An exposed phenylalanine stood out on one helix of the target, a bacterial pyridoxamine 5'-phosphate oxidase N-terminal domain-containing protein. The first and fourth helices of the starting design, a 72-residue minibinder, met around its ring.

Target sequence: MHVGIKLCAWLYFHGFIREDKLTKAFTLSQVLRDLFGSQRSAVLATAESGRPYLSLMAFAASDDLKYLVVVTPKASRKYRNLVADPRVALLVDNRTNNPEDVKQAIAVTVMGVAEECSPAEAEYFLGLYRDRHPHLVEFANSLENVLIKVRVDRYYLVSRFQDVREYSPGP

Starting binder: SVLARLKRVFDENPGFAADIEAVMDSPGGTPDDVMRAIRRALRTIDDPRNRSTLRSLHDAIFLLTMNEFLDQ

Predicted complex (target, then binder):
Amino acid sequence: MHVGIKLCAWLYFHGFIREDKLTKAFTLSQVLRDLFGSQRSAVLATAESGRPYLSLMAFAASDDLKYLVVVTPKASRKYRNLVADPRVALLVDNRTNNPEDVKQAIAVTVMGVAEECSPAEAEYFLGLYRDRHPHLVEFANSLENVLIKVRVDRYYLVSRFQDVREYSPGP
Amino acid sequence: SVLARLKRVFDENPGFAADIEAVMDSPGGTPDDVMRAIRRALRTIDDPRNRSTLRSLHDAIFLLTMNEFLDQ
């Protein structure tokens, strides 16, 4: 038995995965990495006492998909919101505001928890941001701004072309 | 196919294959241990096809262990 087959069986037997979803997860992985590689901005959703607030943010993603990072002024509504309630969402999409978006647009909703970076981890996550956004290095380094990491709980692929279902099994 | 891609990466990288088997044989082995082994392998494996398969496997394990993301 090849190690790859043994690994799939091990994940399935111990209840870590359902075998019929592995191919879809491979597809979603490629979609996420292509989207995060091509897009530089996200919409960040924060809340003030349940009231949503949306902001445009330059973002970077960690290579393991566990984190996204953004930089915000400390004197901002979104920072005040996420300090009071760290549950956030991000939307990343490839829409170009043209008619073909109906069939070709991909969006991913990221659900997660916003945290300020500790000093021990700040250089790593700041590095991700600066590598992705070299033109924002002064903004990222400013003491008036703060680096926020979002620990990802969940990704949702949201797209009308996924309803064409070439690799979606359907809910 | 996913299984054929996995077979190739393991056949071509026996040290990585041994690392994955060690996790599976460990009483306390977890999917996170497998993902860490994959990340270690990505530091040394250069073949673009094998790298793509390893990234996809890592991500698949992460996404599937989050429970609800595949139903989108």

That residue, target Phe26, belonged to a hydrophobic surface that included Leu7 and Trp10, with charged residues such as Arg33 and Lys66 elsewhere in the site. Each mutant was made by substitution in the running best binder and compared with it. All structures and binding outcomes here are predictions, with no measurements behind them.

## Mutant 1: position 62

Phe62→Lys ranked worse than the starting design and was dropped. On helix 4, the phenylalanine had rested against target Leu65 and Lys66, whereas the mutant could not be placed reliably. Trading a hydrophobic ring for a positive charge beside a target lysine was probably unfavorable.

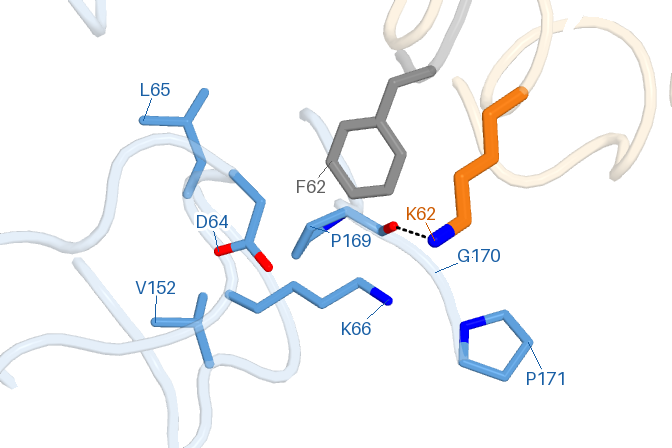
Phe62→Lys, with the old side chain in gray, the new one in orange and target residues, including Leu65 and Lys66, in blue. Dashes in these pictures mark polar contacts in a single prediction; some don't hold up in repeat predictions, and the text doesn't count them.

## Mutant 2: position 67

Asn67→Asp scored above the starting design and became the running best. Neither side chain at this loop position kept a steady contact with the target, so the contacts did not explain the gain.

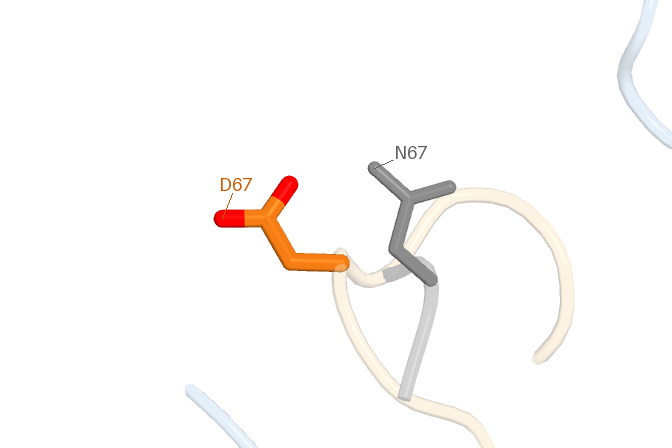
Asn67→Asp, with no target residue near enough to be drawn.

## Mutant 3: position 59

With Asp59→Glu, predicted affinity decreased sharply. The helix 4 aspartate had hydrogen-bonded to target Ser29, formed a salt bridge with Arg33 and touched Leu65. The mutant gave no dependable bound structure. Glutamate keeps the charge but adds a methylene, which suggested that reach mattered here.

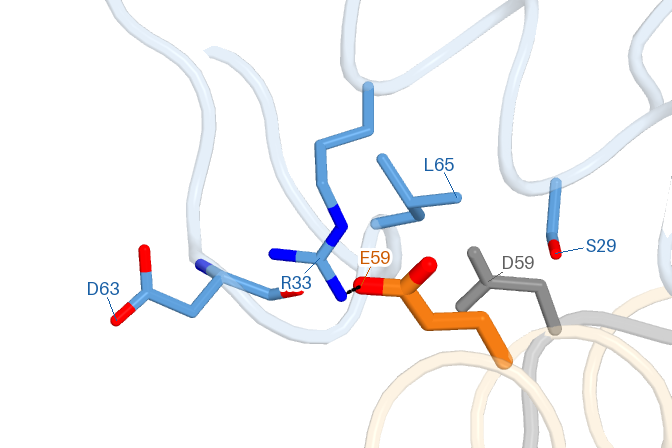
Asp59→Glu among target Ser29, Arg33, Asp63 and Leu65.

## Mutant 4: position 62

Phe62→Trp ranked lower than the running best. The larger ring kept the contacts with target Leu65 and Lys66 and also reached Val152 and Tyr155, but binder Asp32 lost its salt bridge to target Lys66. The extra bulk may have disturbed its surroundings more than the added packing could repay.

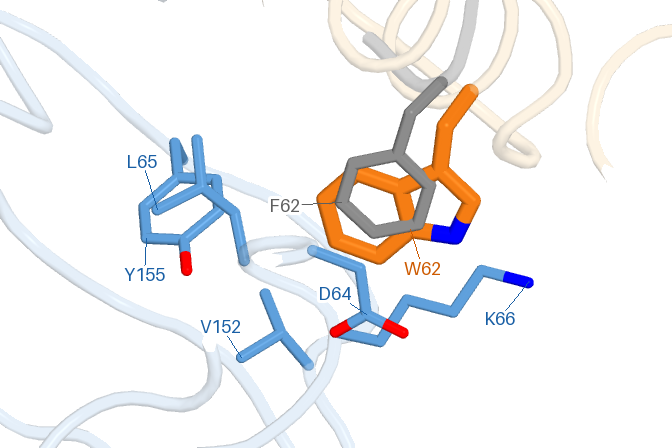
Phe62→Trp beside target Leu65, Lys66, Val152 and Tyr155.

## Mutant 5: position 68

Glu68→Leu was less likely to bind, by the model. The loop glutamate had only grazed target Arg154, and leucine found no lasting partner. Binder helix 1 gained contacts with target Gly4 and Ile5, while binder Pro31 and Thr65 lost theirs with target Trp10 and Phe16, respectively. Removing a negative charge near an arginine may have contributed.

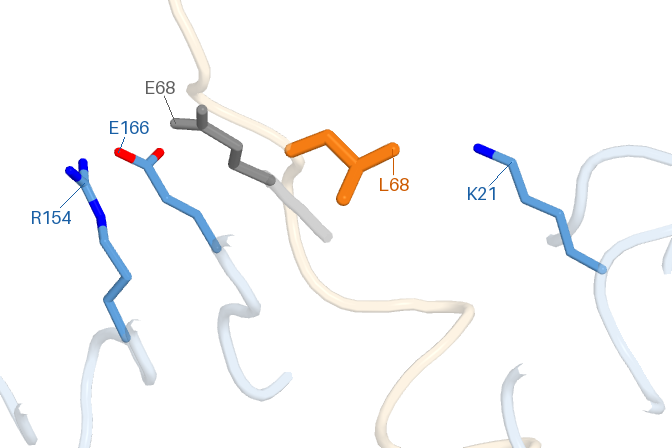
Glu68→Leu with target Lys21, Arg154 and Glu166.

## Mutant 6: position 59

Asp59→Val scored below the running best. Valine lay against target Ser29, Asp64 and Leu65, but could make neither the hydrogen bond to Ser29 nor the salt bridge to Arg33, and contacts shifted elsewhere too. It cost less than glutamate had, so the site seemed to need a short side chain, preferably an acidic one.

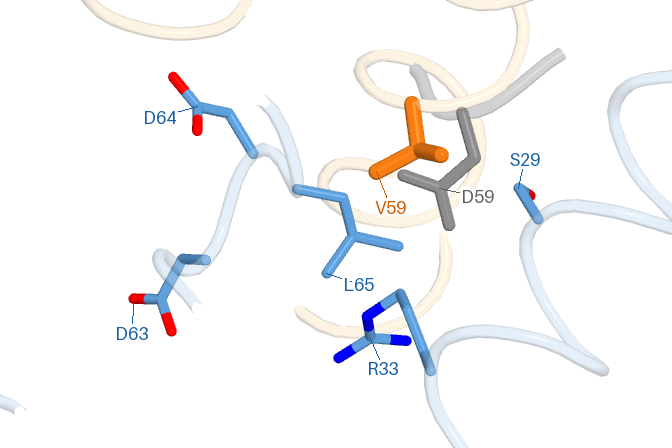
Asp59→Val near target Ser29, Arg33, Asp64 and Leu65.

## Mutant 7: positions 6 and 31

Leu6→Met/Pro31→Asp ranked far worse. Leu6, on helix 1, had only brushed target Gly4, Cys8 and Phe26, while Pro31, on helix 3, had nestled against target Trp10, Leu11 and Phe16. No convincing complex emerged for the mutant. A charge in that hydrophobic patch was a plausible cause, although neither substitution was tested alone.

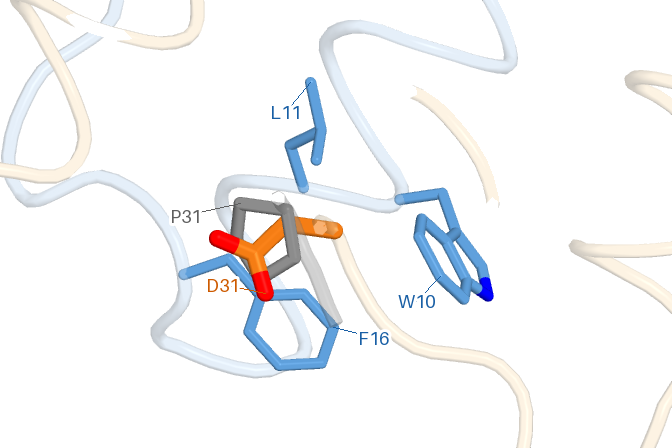
Pro31→Asp facing target Trp10, Leu11 and Phe16.

## Mutant 8: position 63

Leu63→Tyr decreased predicted affinity. The helix 4 leucine had fitted among target Leu28, Leu32 and Tyr155, and with tyrosine the binder's placement became uncertain. A longer, rigid side chain with a polar tip probably suited this hydrophobic recess poorly.

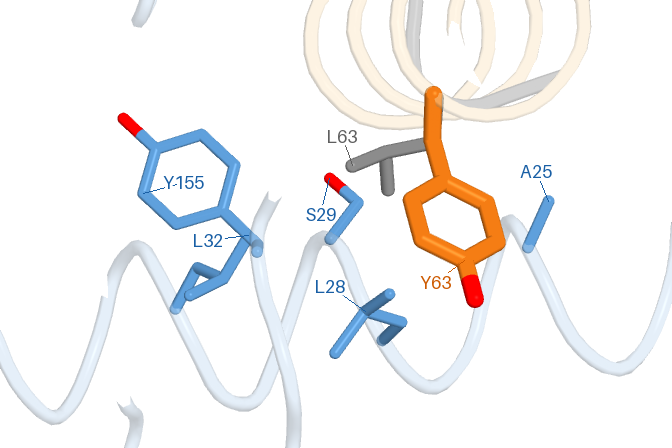
Leu63→Tyr laid onto the earlier design's pose, with target Leu28, Leu32 and Tyr155.

## Mutant 9: positions 35 and 71

Met35→Arg/Asp71→Glu ranked higher, and both substitutions joined Asp67 in the running best. On helix 3, Met35 had lacked a stable partner, whereas arginine hydrogen-bonded to the backbone of target Asp64, despite the like charge of nearby target Lys66. In the loop, Asp71 had skimmed target Leu157 and Gln162, and glutamate held no steady contact. The new hydrogen bond may have helped, but the gain could be credited only to the pair.

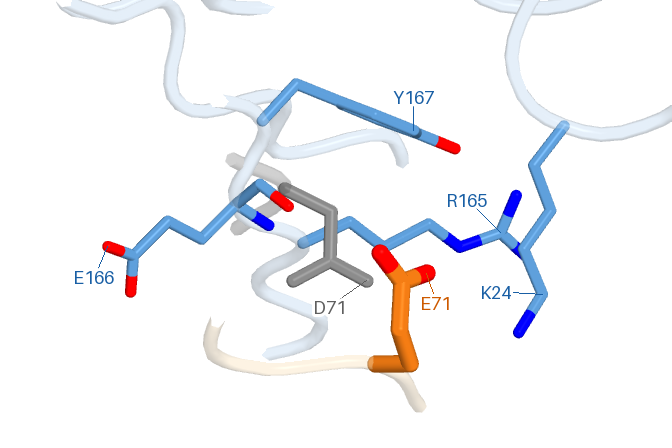
Asp71→Glu, with the old binder laid onto the new pose, near target Lys24, Arg165, Glu166 and Tyr167.

## Mutant 10: position 10

By the model, Phe10→Trp made binding less likely. The helix 1 phenylalanine had covered target Val3 and Gly4. Tryptophan extended this to His2 and Leu7, but binder Ile20 lost its contact with target Val3. As at position 62, a bigger ring seemed to gain contacts at another residue's expense.

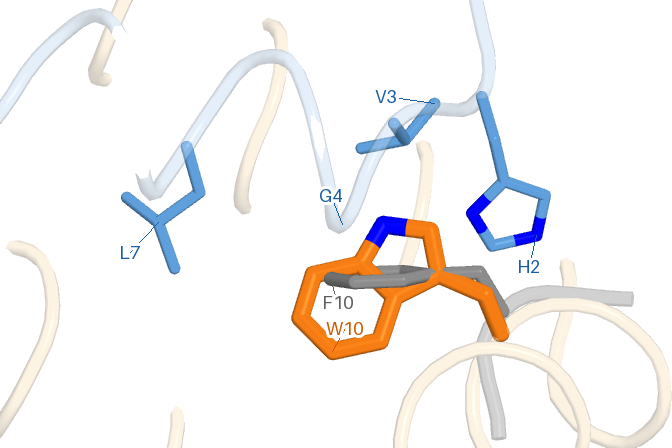
Phe10→Trp against target His2, Val3, Gly4 and Leu7.

## Mutant 11: position 30

Thr30→Ser ranked worse than the running best. The substitution removed a methyl group from a loop residue, yet both side chains made only glancing contact with target Trp10. The interface offered no clear reason for the loss.

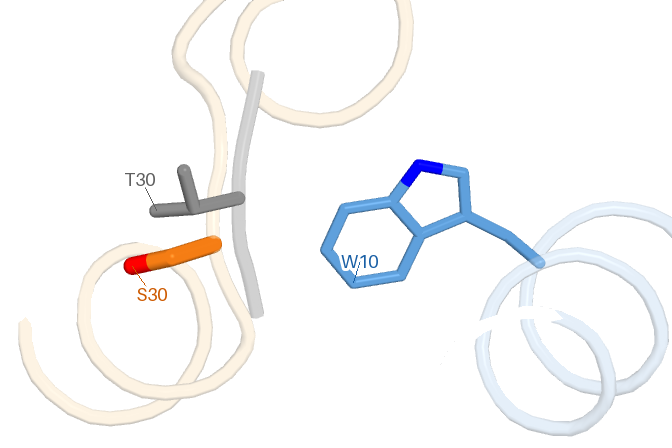
Thr30→Ser next to target Trp10.

## Mutant 12: position 70

Leu70→Ile left predicted affinity essentially unchanged and was not kept. The loop leucine had no persistent contact, while isoleucine met target Lys24 and binder Asp67 gained a salt bridge to target Arg18. Such contacts from a loop may have been too exposed to add much.

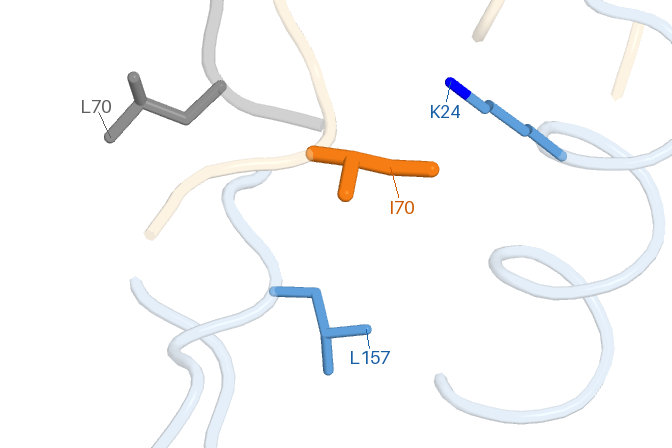
Leu70→Ile, with the old binder laid onto the new pose, near target Lys24 and Leu157.

## Mutant 13: positions 31 and 63

Pro31→Gln/Leu63→Ala scored far below the running best. There, Pro31 had touched target Leu11, and Leu63 had sat against target Leu28, Ser29 and Tyr155. The mutant had no trustworthy bound arrangement. Glutamine brought polarity to one hydrophobic patch and alanine probably left a gap in another, but their effects could not be separated.

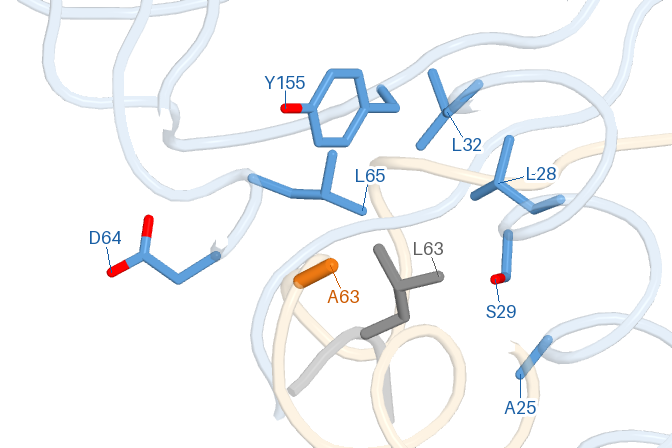
Leu63→Ala laid onto the earlier design's pose, with target Leu28, Ser29, Leu32 and Tyr155.

## Mutant 14: position 58

With His58→Tyr, predicted affinity increased, and this mutant became the running best. The helix 4 histidine had hardly reached target Arg33 and Asp64, whereas tyrosine settled against Asp64. The larger ring probably filled space that had been left loosely occupied.

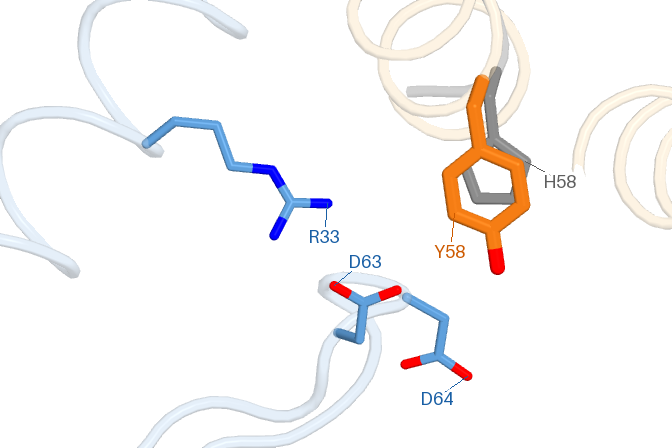
His58→Tyr beside target Arg33, Asp63 and Asp64.

## Mutant 15: position 21

Glu21→Gln ranked about level with the running best, which stayed in place. On helix 2, glutamate had contacted target Val3 and formed a salt bridge with Lys6, while glutamine merely grazed Lys6. Binder Glu68 and Phe69 also lost packing. The salt bridge apparently contributed little, as is common where water competes for the charges.

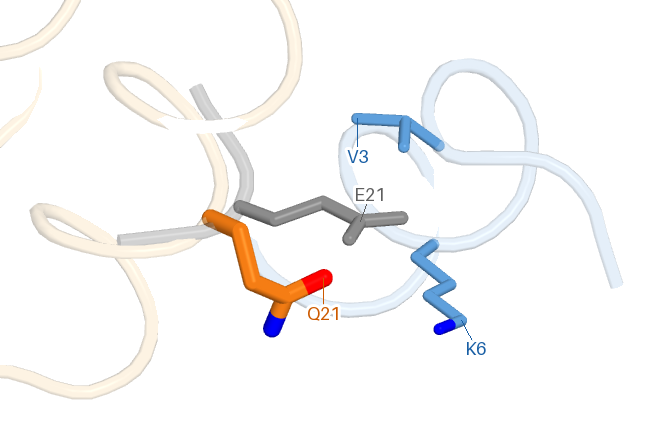
Glu21→Gln with target Val3 and Lys6.

## Mutant 16: position 56

Ser56→Arg scored about the same and was not carried forward. Like serine, the helix 4 arginine leaned on target Phe26, and it added hydrogen bonds to Ser29 and Gln30, with some packing rearranged elsewhere. Its charge also approached target Arg33, and that repulsion may have offset the new bonds.

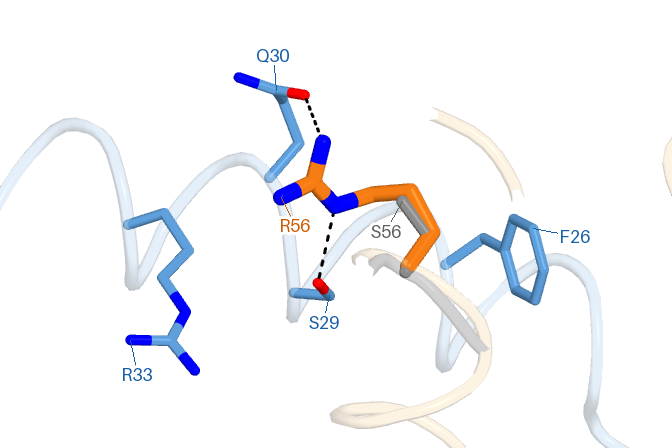
Ser56→Arg among target Phe26, Ser29, Gln30 and Arg33.

## Mutant 17: position 10

Phe10→His was far less likely to bind, by the model. Histidine kept the contact with target Val3 but lost Gly4. Binder Ile20 also parted from target Val3 and Leu7, and binder Glu21 from Val3. New contacts, including a salt bridge from binder Asp25 to target Lys6, did not compensate. With tryptophan also disfavored, this patch seemed to prefer both the size and the nonpolar character of phenylalanine.

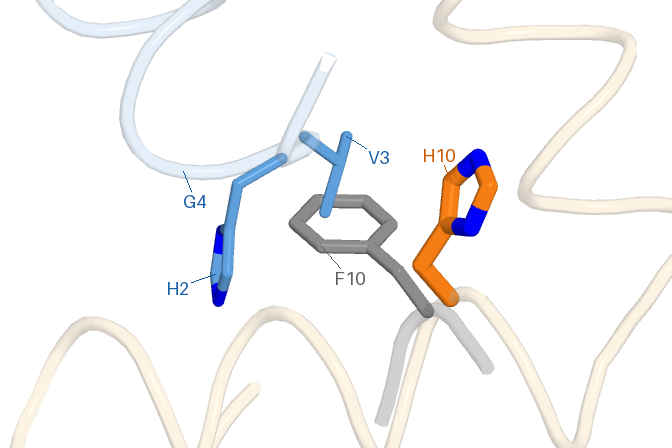
Phe10→His against target His2, Val3 and Gly4.

## Mutant 18: position 60

Ala60→Pro ranked far lower than the running best. Alanine had tucked against target Ala25 and Phe26, and the mutant could not be positioned with confidence. Proline lacks the backbone amide hydrogen used in helical hydrogen bonding, so it probably distorted helix 4 in the middle of the interface.

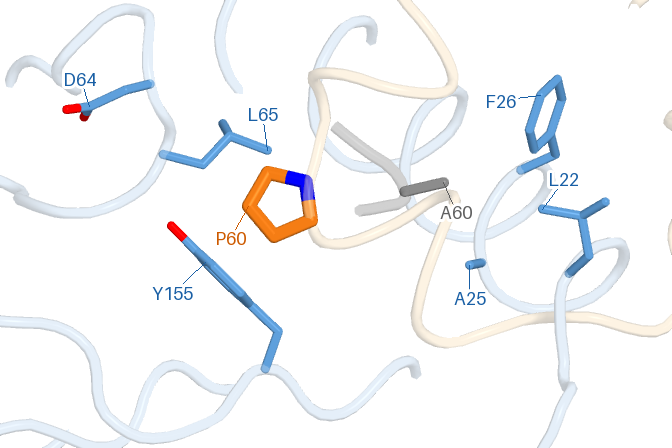
Ala60→Pro laid onto the earlier design's pose, with target Leu22, Ala25 and Phe26.

## The final design and its target

The overall best was mutant 14, carrying Met35→Arg/His58→Tyr/Asn67→Asp/Asp71→Glu. It ranked far better than the starting design, and its interface was predicted with confidence.

Final binder: SVLARLKRVFDENPGFAADIEAVMDSPGGTPDDVRRAIRRALRTIDDPRNRSTLRSLYDAIFLLTMDEFLEQ

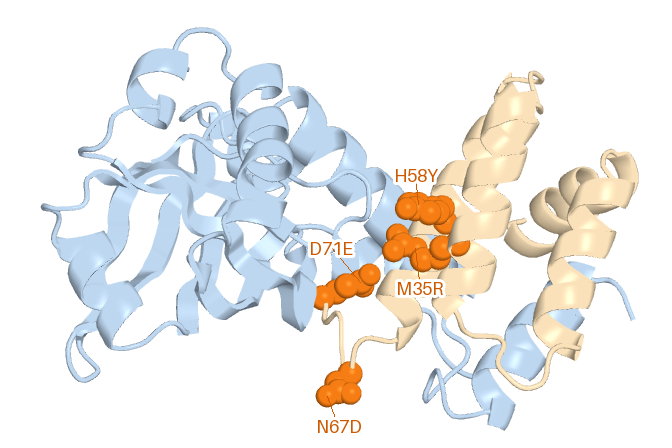
The whole final complex, with the target in pale blue, the binder in pale orange and the side chains that differ from the start as orange spheres.

The predictions favored a binder built around an intact helix 4. Its key residues were a small Ala60 against target Ala25 and Phe26, a short, acidic Asp59 at target Ser29 and Arg33, an aromatic Phe62 at target Leu65 and Lys66, and an aliphatic Leu63 among target Leu28, Leu32 and Tyr155. Beyond that helix, they favored binder Phe10 over target Val3 and Gly4, and threonine over serine at position 30. Binder Pro31 also appeared to suit target Leu11 and Phe16, although it was never changed alone.

Predicted gains came at positions that had made little contact: tyrosine at 58, aspartate at 67, and arginine at 35 together with glutamate at 71. The predictions disfavored tryptophan at 10 or 62, polar replacements at the hydrophobic anchors, a longer or nonpolar side chain at 59, leucine in place of the acid at 68, and proline at 60. Added contacts alone were a poor guide to predicted affinity, which seemed to depend more on matching each side chain's size and polarity to its site.